User: The target is the Klebsiella His-Xaa-Ser system protein HxsD: MKKTEEFDRWERAVVFPFIRQRFEYASSACLIYHMIEQYEDIYTYLIDGEEIIKIEISRVDGGITIDNVKSVLEYMKETKKRNFQEYLKELLELSNRDDCQL
The starting nanobody is: QVQLQESGGGLVQPGGSLRLSCAASGFTGYILTMSWVRQAPGEGREWVSSIDAFTDSTYYDDSVKGRFTIARDNVKNTLYLLMDSLKSDDTAVYYCTTYISDPRRGIYSEVWGQGTQVTVSS

Co-folded model of the target and the binder:
């Protein structure tokens, strides 16, 4: 995955430490989705190809929380849009994501 | 190569209306979130509104809620911002931005347009 160098540095400095703290033995964290809301940015990550988490970052005070931990199977059931399901399946089928390594 | 082109800006009196457009071209893969962000002279960028390309859920900054409407046409791959009841504080360059993901090519990119000027002047 070709991320900008700036985004990759930010992700490793800001997001990955929180992921490692919560998931000490995880080896990969791949960004699935970024939602922009009024007071926060919400980043959805796939952890080790098995779990989906949401990382919420406040634009008010910069606070970071991890929320909505679910299995991939649970997440796929809740997502009814066919083209998003196809997108997720493509992400899951990719075996080597060097830019996702923790 | 993905390109975003904004249009529809201009000079308008307070209380007036404008419709901004953002045409997306040259992309492969999936469009995820599409957003409008604005920047007034000498100020930082301010998020205005977003639409989720998969669910069509819409989100608005409190300062524009009830006055602005975000919409998209997925056939034309065009994002719109309908702006009503414009105020002088809405004067800014308005940028269209989106996230594109192409898993087969390993691409995840934030893409920005060039911007379109909106000026609200009495």
């Amino acid at each position: 995955m070709k991320k900008t160098e700036e985004f990759d540095r930010w992700e490793r400095a800001v997001v990955f430490p929180f992921i490692r703290q919560r998931f000490e033995y995880a080896s990969s964290a791949c960004l699935i989705y970024h939602m922009i809301e009024q007071y926060e940015d919400i980043y959805t990550y796939l952890i080790d190809g098995e779990e989906i988490i949401k990382i919420e970052i406040s634009r008010v005070d910069g606070g970071i929380t991890i929320d909505n931990v679910k299995s991939v199977l649970e997440y796929m059931k809740e997502t009814k849009k066919r083209n998003f399901q196809e997108y997720l399946k493509e992400l899951l089928e990719l075996s080597n994501r060097d830019d996702c390594q923790l | 190569q993905v390109q975003l082109q904004e249009s529809g800006g201009g000079l308008v009196q307070p209380g007036g209306s404008l419709r901004l457009s953002c045409a997306a071209s040259g992309f492969t893969g999936y469009i995820l979130t599409m957003s409008w962000v604005r920047q007034a002279p000498g100020e930082g960028r301010e998020w205005v509104s977003s639409i989720d390309a998969f669910t069509d859920s819409t989100y608005y900054d409190d300062s524009v809620k009830g006055r602005f409407t975000i919409a998209r046409d997925n056939v034309k791959n065009t994002l719109y911002l309908l702006m009503d009841s414009l105020k002088s504080d809405d004067t800014a360059v308005y940028y269209c931005t989106t996230y594109i993901s192409d898993p087969r090519r390993g691409i995840y990119s934030e893409v920005w347009g060039q911007g379109t000027q909106v000026t609200v002047s009495s």

Model: All structures and binding changes here are computed predictions, not laboratory measurements.

User: Numbering sequentially, the first round mutates the binder: Y to I at position 99, P to V at 103 and Y to R at 108. Y99 touches target H34, P103 target Y87, E90 and L91, and Y108 target L31. Is predicted binding up, down or flat?

Model: Flat, so the starting design remains the template. V103 reaches target L94 and R108 gains hydrogen bonds, but I99 hardly meets target H34. Gains and losses may cancel.

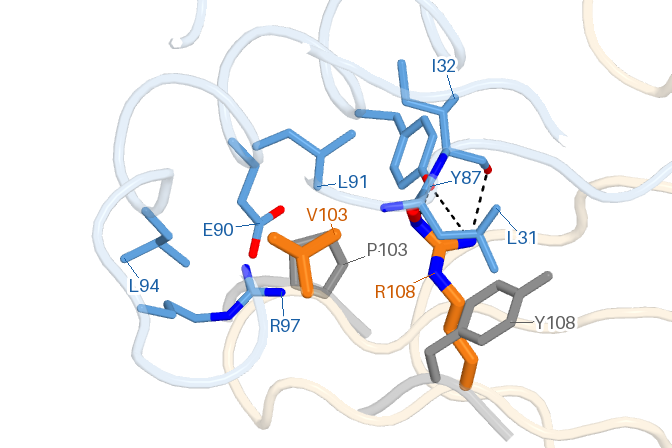
Y to R at 108 and P to V at 103 near target L31 and Y87, with old side chains gray, new ones orange and target residues blue. Only one of the repeated predictions is pictured each time, with dashes for its possible hydrogen bonds; the text counts only contacts that most of the models share.

User: Y99 hydrogen-bonds to target H34, and I107 grazes target M1 and K2. Does Y to L at position 99, with I to F at 107, help or hurt?

Model: Neither, by prediction. L99 rests against target H34 and F107 against target M1. The tyrosine's hydrogen bond seems dispensable.

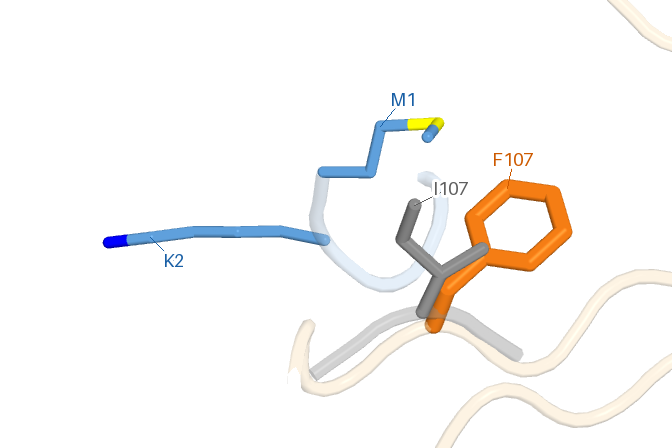
I to F at 107, beside target M1 and K2.

User: What is the expected affinity change for T to S at position 33 with G to R at 106? T33 hydrogen-bonds to target Y33 and the H34 backbone, while G106 has no stable partner.

Model: An increase, making this the template. S33 keeps the backbone bond and meets target M35, while R106 lies against target R97 despite their like charges. Added packing may explain it, though neither mutation is isolated.

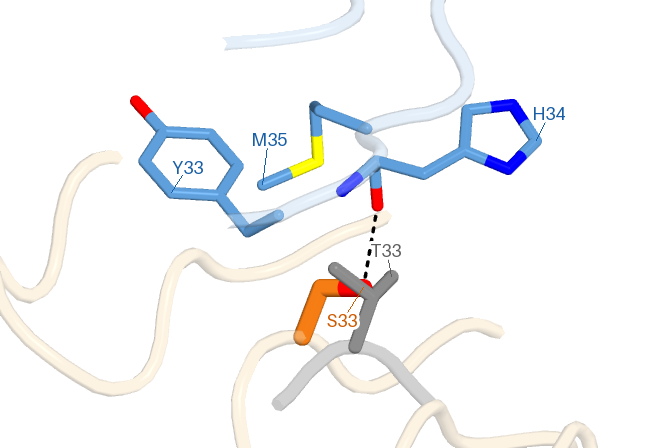
T to S at 33, with target Y33, H34 and M35.

User: D52 touches target M35, and F54 target T79, F84 and Y87. Does D to W at position 52, with F to W at 54, raise, lower or preserve binding?

Model: It lowers predicted binding sharply, leaving no reliable binding geometry. Two tryptophans may be too bulky here.

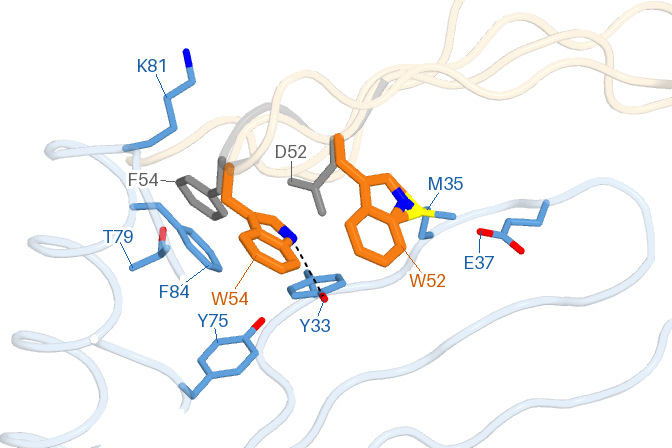
D to W at 52 and F to W at 54, near target M35 and F84.

User: Next is L to I at position 32 with Y to D at 108. L32 sits against target Y33 and Y87, and Y108 contacts target M1 and L31. Up, down or flat?

Model: Down in the prediction, with the binder's placement uncertain. Aspartate probably suits the target's nonpolar L31 poorly, and isoleucine's branching may also interfere.

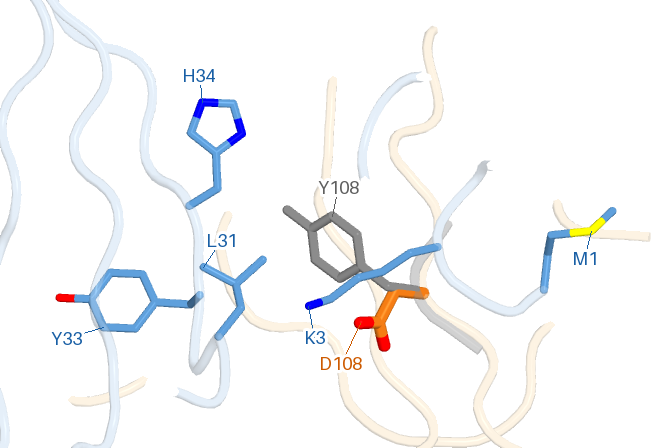
Y to D at 108, near target M1 and L31.

User: Does L to F at position 32, with I to S at 107, help or hurt? L32 touches those two target tyrosines, and I107 target M1.

Model: Neither, as modelled. F32 keeps both tyrosines and adds target F84, while S107 only brushes target T4. There appears to be room for a ring at 32.

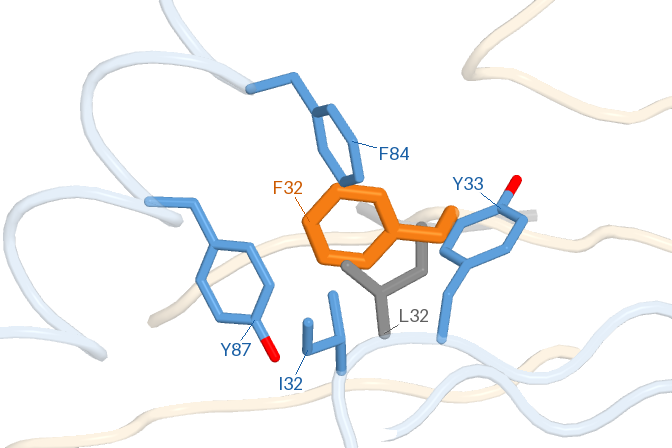
L to F at 32, among target Y33, F84 and Y87.

User: What affinity change is expected from L to V at position 32 with P to Y at 103? Both old residues touch target Y87, and P103 also meets target E90, L91 and R97.

Model: A large decrease, with no dependable pose. Valine may be too short, or tyrosine too large against the target helix.

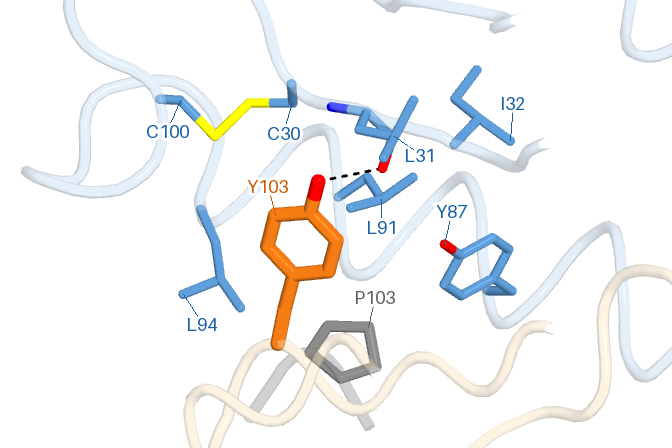
P to Y at 103, near target Y87, L91 and L94.

User: Y30 lies on target N83 and Y87 and hydrogen-bonds to E90, while Y108 covers target L31. Does Y to M at position 30, with Y to H at 108, raise, lower or preserve binding?

Model: It greatly lowers predicted binding, and the new contacts are uncertain. Methionine lacks the bonding hydroxyl and histidine offers less nonpolar surface, so either could contribute.

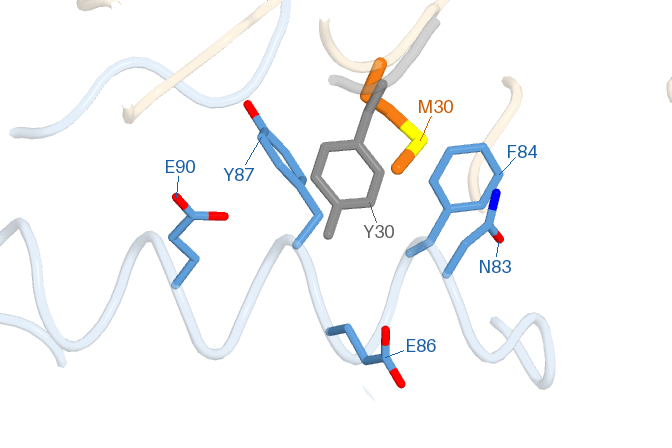
Y to M at 30, near target N83, Y87 and E90.

User: Now take R to D at position 106 and Y to E at 108, whose old side chains touch target R97 and L31 respectively. Up, down or flat?

Model: Far down, with no trustworthy complex predicted. An acid might seem to suit target R97, but placing another beside the target's L31 plausibly costs more.

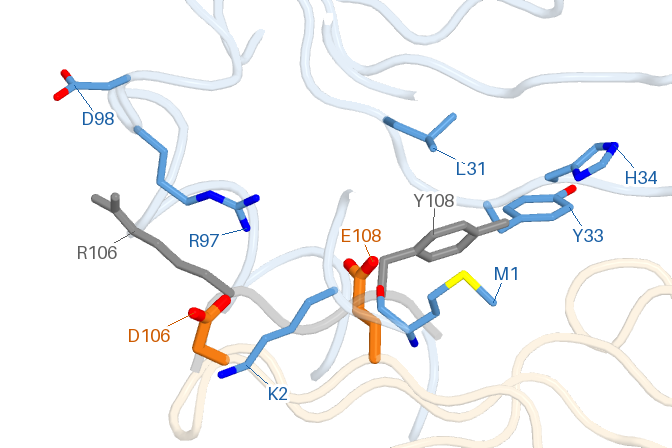
R to D at 106 and Y to E at 108, near target R97 and L31.

User: Does Y to F at position 30, with P to L at 103, help or hurt? Both old residues contact target Y87 and E90.

Model: It hurts badly in the prediction, and the pose is unsettled. Phenylalanine cannot hydrogen-bond to target E90, though losing proline's rigidity could matter as much.

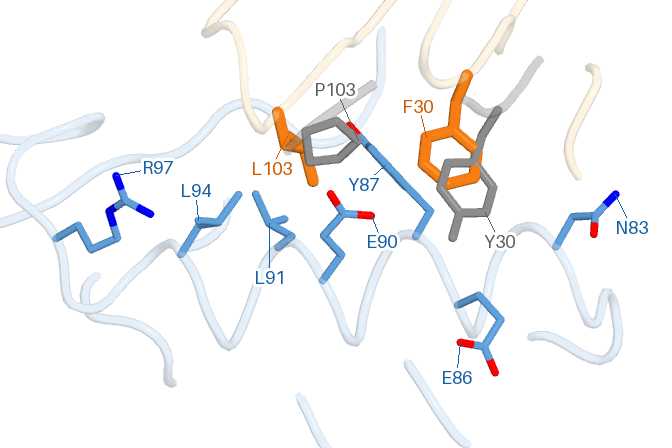
Y to F at 30 and P to L at 103, along target Y87, E90 and L91.

User: Y30 bonds to target E90, while R104 touches that residue and forms a salt bridge with target E93. What is the expected affinity change for Y to R at position 30 with R to E at 104?

Model: A decrease, without a reliable placement. The target's acidic helix may repel E104, and R30 may not replace the ring's packing.

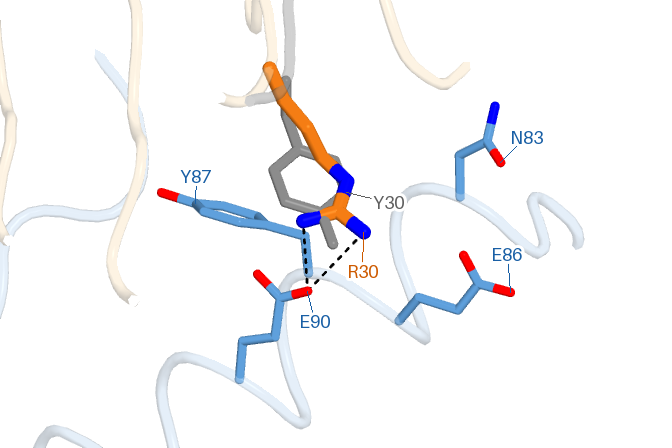
Y to R at 30, near target E86, Y87 and E90.

User: S33 contacts target H34 and M35, R105 nothing consistently, and Y108 target M1 and L31. Do S to N at position 33, R to S at 105 and Y to F at 108 raise, lower or preserve binding?

Model: They lower predicted binding. N33 keeps the bond to target H34's backbone, S105 stays free, and F108 touches target L31 and I32. Contacts with target M1 and M35 disappear, as does binder D61's bond to target Q38, which may explain the drop.

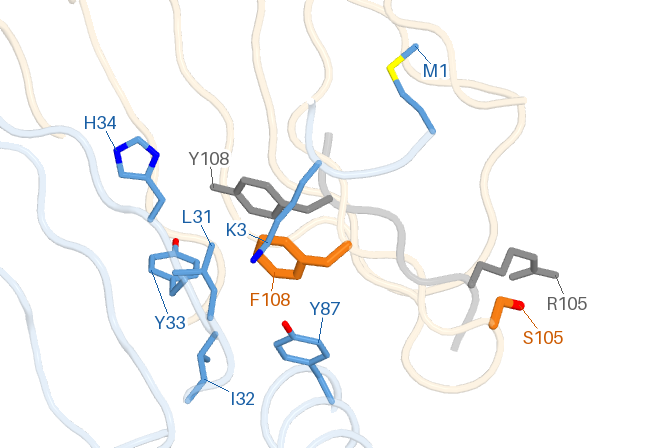
Y to F at 108 and R to S at 105, with target L31 and I32.

User: Consider D to E at position 56 with P to V at 103. D56 pairs with target K81, and P103 touches target Y87, E90, L91 and R97. Up, down or flat?

Model: Down, as computed. E56 keeps the salt bridge, while V103 gains target L94 but loses E90 and R97. Valine also appears in the flat first round, so the cause is unclear.

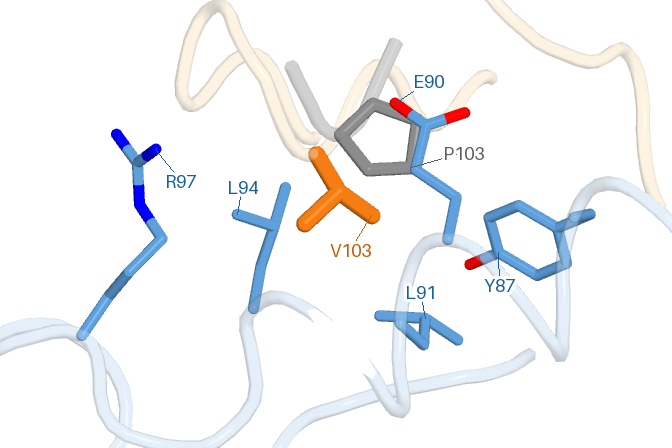
P to V at 103, near target Y87, E90 and L94.

User: Do S to L at position 50, P to Y at 103 and R to Q at 106 help or hurt? S50 bonds to target I36's backbone, P103 rests on the target helix, and R106 meets target R97.

Model: They hurt considerably, with no convincing pose predicted. Leucine cannot make serine's hydrogen bond, and tyrosine may again crowd the helix.

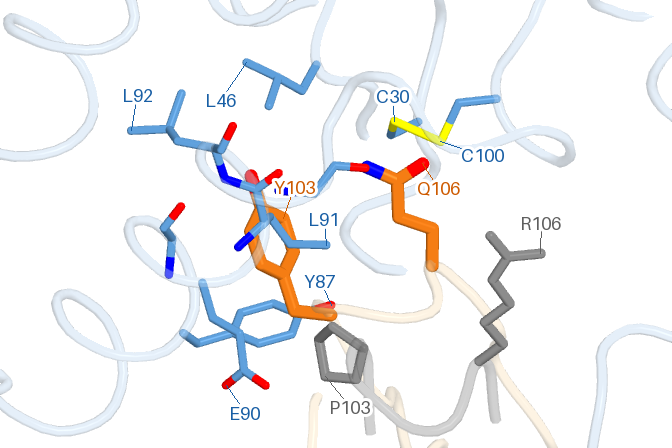
P to Y at 103 and R to Q at 106, overlaid on the earlier design's pose near target Y87, L91 and L94.

User: What affinity change is expected for A to L at position 53 with Y to I at 99? A53 has no lasting contact, and Y99 bonds to target H34.

Model: None to speak of. L53 meets target F84 and makes backbone bonds to target Y33 and K81, while I99 touches target H34 without bonding. Binder S33 loses target M35, perhaps offsetting the gains.

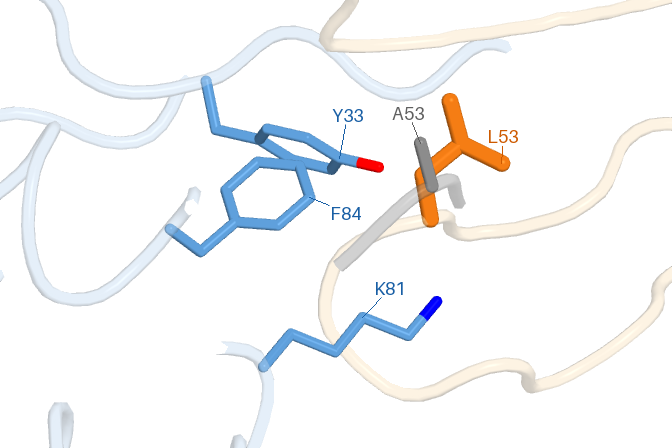
A to L at 53, with target Y33, K81 and F84.

User: Do Y to S at position 99, R to S at 105 and Y to F at 108 raise, lower or preserve binding? Y99 holds target H34, R105 is unpartnered, and Y108 contacts target M1 and L31.

Model: They raise predicted binding and carry forward into the template. F108 spreads over target L31, I32 and Y33, and S105 stays free. S99 scarcely reaches target H34, which now bonds to binder E110. Since the mutations at 105 and 108 also occur in a losing round, the small serine may matter by making room for E110.

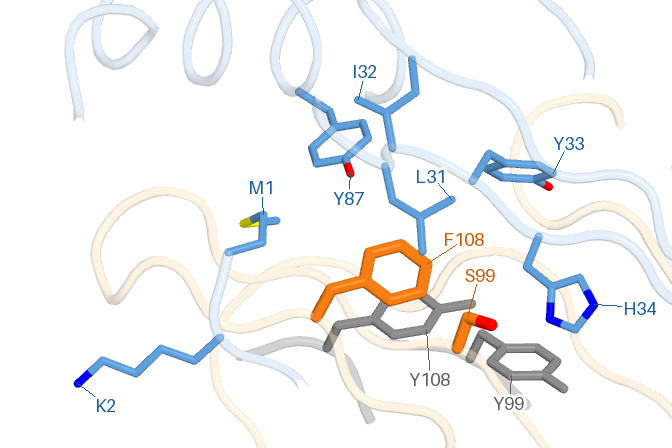
Y to S at 99 and Y to F at 108, near target L31, I32, Y33 and H34.

User: Next come F to I at position 54, P to S at 103 and R to E at 106. F54 nestles among target Y33, N83, F84 and Y87, P103 lies on the target helix, and R106 touches target D99. Up, down or flat?

Model: Steeply down in the prediction, with no secure pose. Lost aromatic packing, a looser loop and repulsion from target D99 are all plausible.

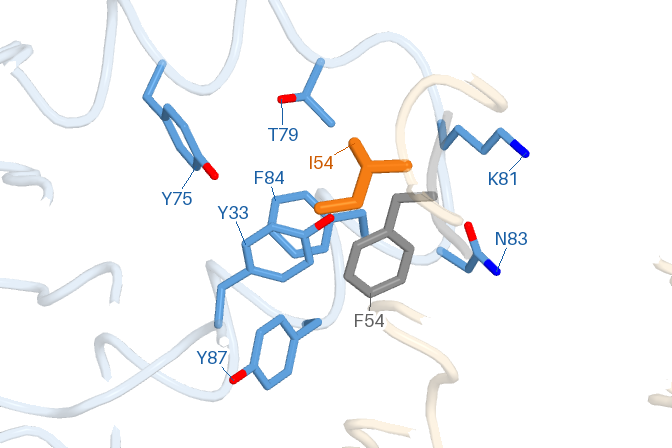
F to I at 54, among target Y33, F84 and Y87.

User: Does S to N at position 33, with A to G at 53, help or hurt? S33 touches target Y33 and bonds to the H34 backbone, while A53 skims target Y33.

Model: It helps predicted binding and becomes the template. N33 keeps that bond and meets target I36, while G53 has no stable contact. Binder W47 and S50 lose hydrogen bonds to target I36 but gain packing on target R59 and I36 respectively. N33 also appears in a losing round, so its value probably depends on its neighbours.

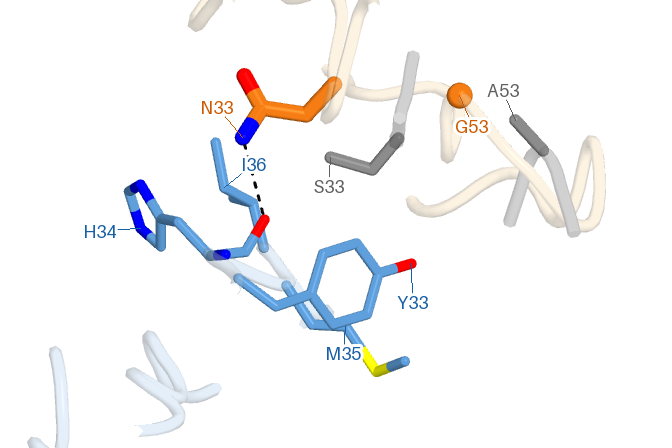
S to N at 33 and A to G at 53, along target Y33, H34, M35 and I36.

User: Which design is best overall, and what does this target want?

Model: The latest template, predicted to bind far better than the start: QVQLQESGGGLVQPGGSLRLSCAASGFTGYILNMSWVRQAPGEGREWVSSIDGFTDSTYYDDSVKGRFTIARDNVKNTLYLLMDSLKSDDTAVYYCTTSISDPRSRIFSEVWGQGTQVTVSS

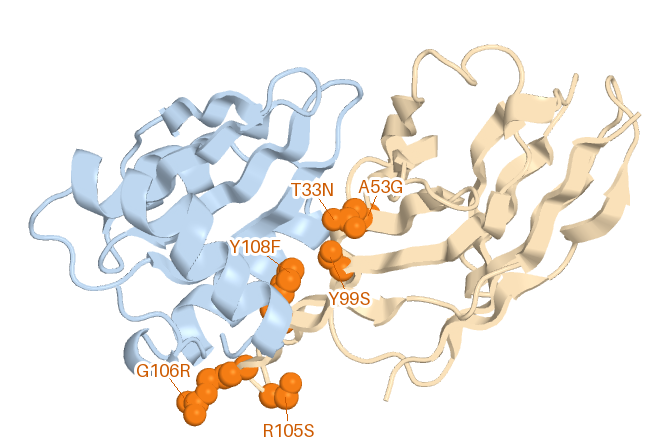
The final complex, with the target pale blue, the binder pale orange and side chains that differ from the start as orange spheres.

The predictions favor aromatic and nonpolar side chains around target Y87, supplied by binder Y30, L32, F54 and P103, with hydrogen bonds from S101 to that tyrosine and from Y30 to target E90. Along the target strand, they favor compact polar residues: N33 bonds to target H34's backbone and D52 to target Y33. Framework W47, D62 and K65 hold the target loop around Q38.

In CDR3, the favored combination has a small S99, a hydrophobic F108 against target L31 and F7, and a positive R106 paired with target D99.

The predictions disfavor acids at binder positions 104, 106 and 108, paired tryptophans at 52 and 54, isoleucine or valine at 32, and most replacements of Y30 or P103. Every round combines mutations, so these preferences for single positions remain inferences.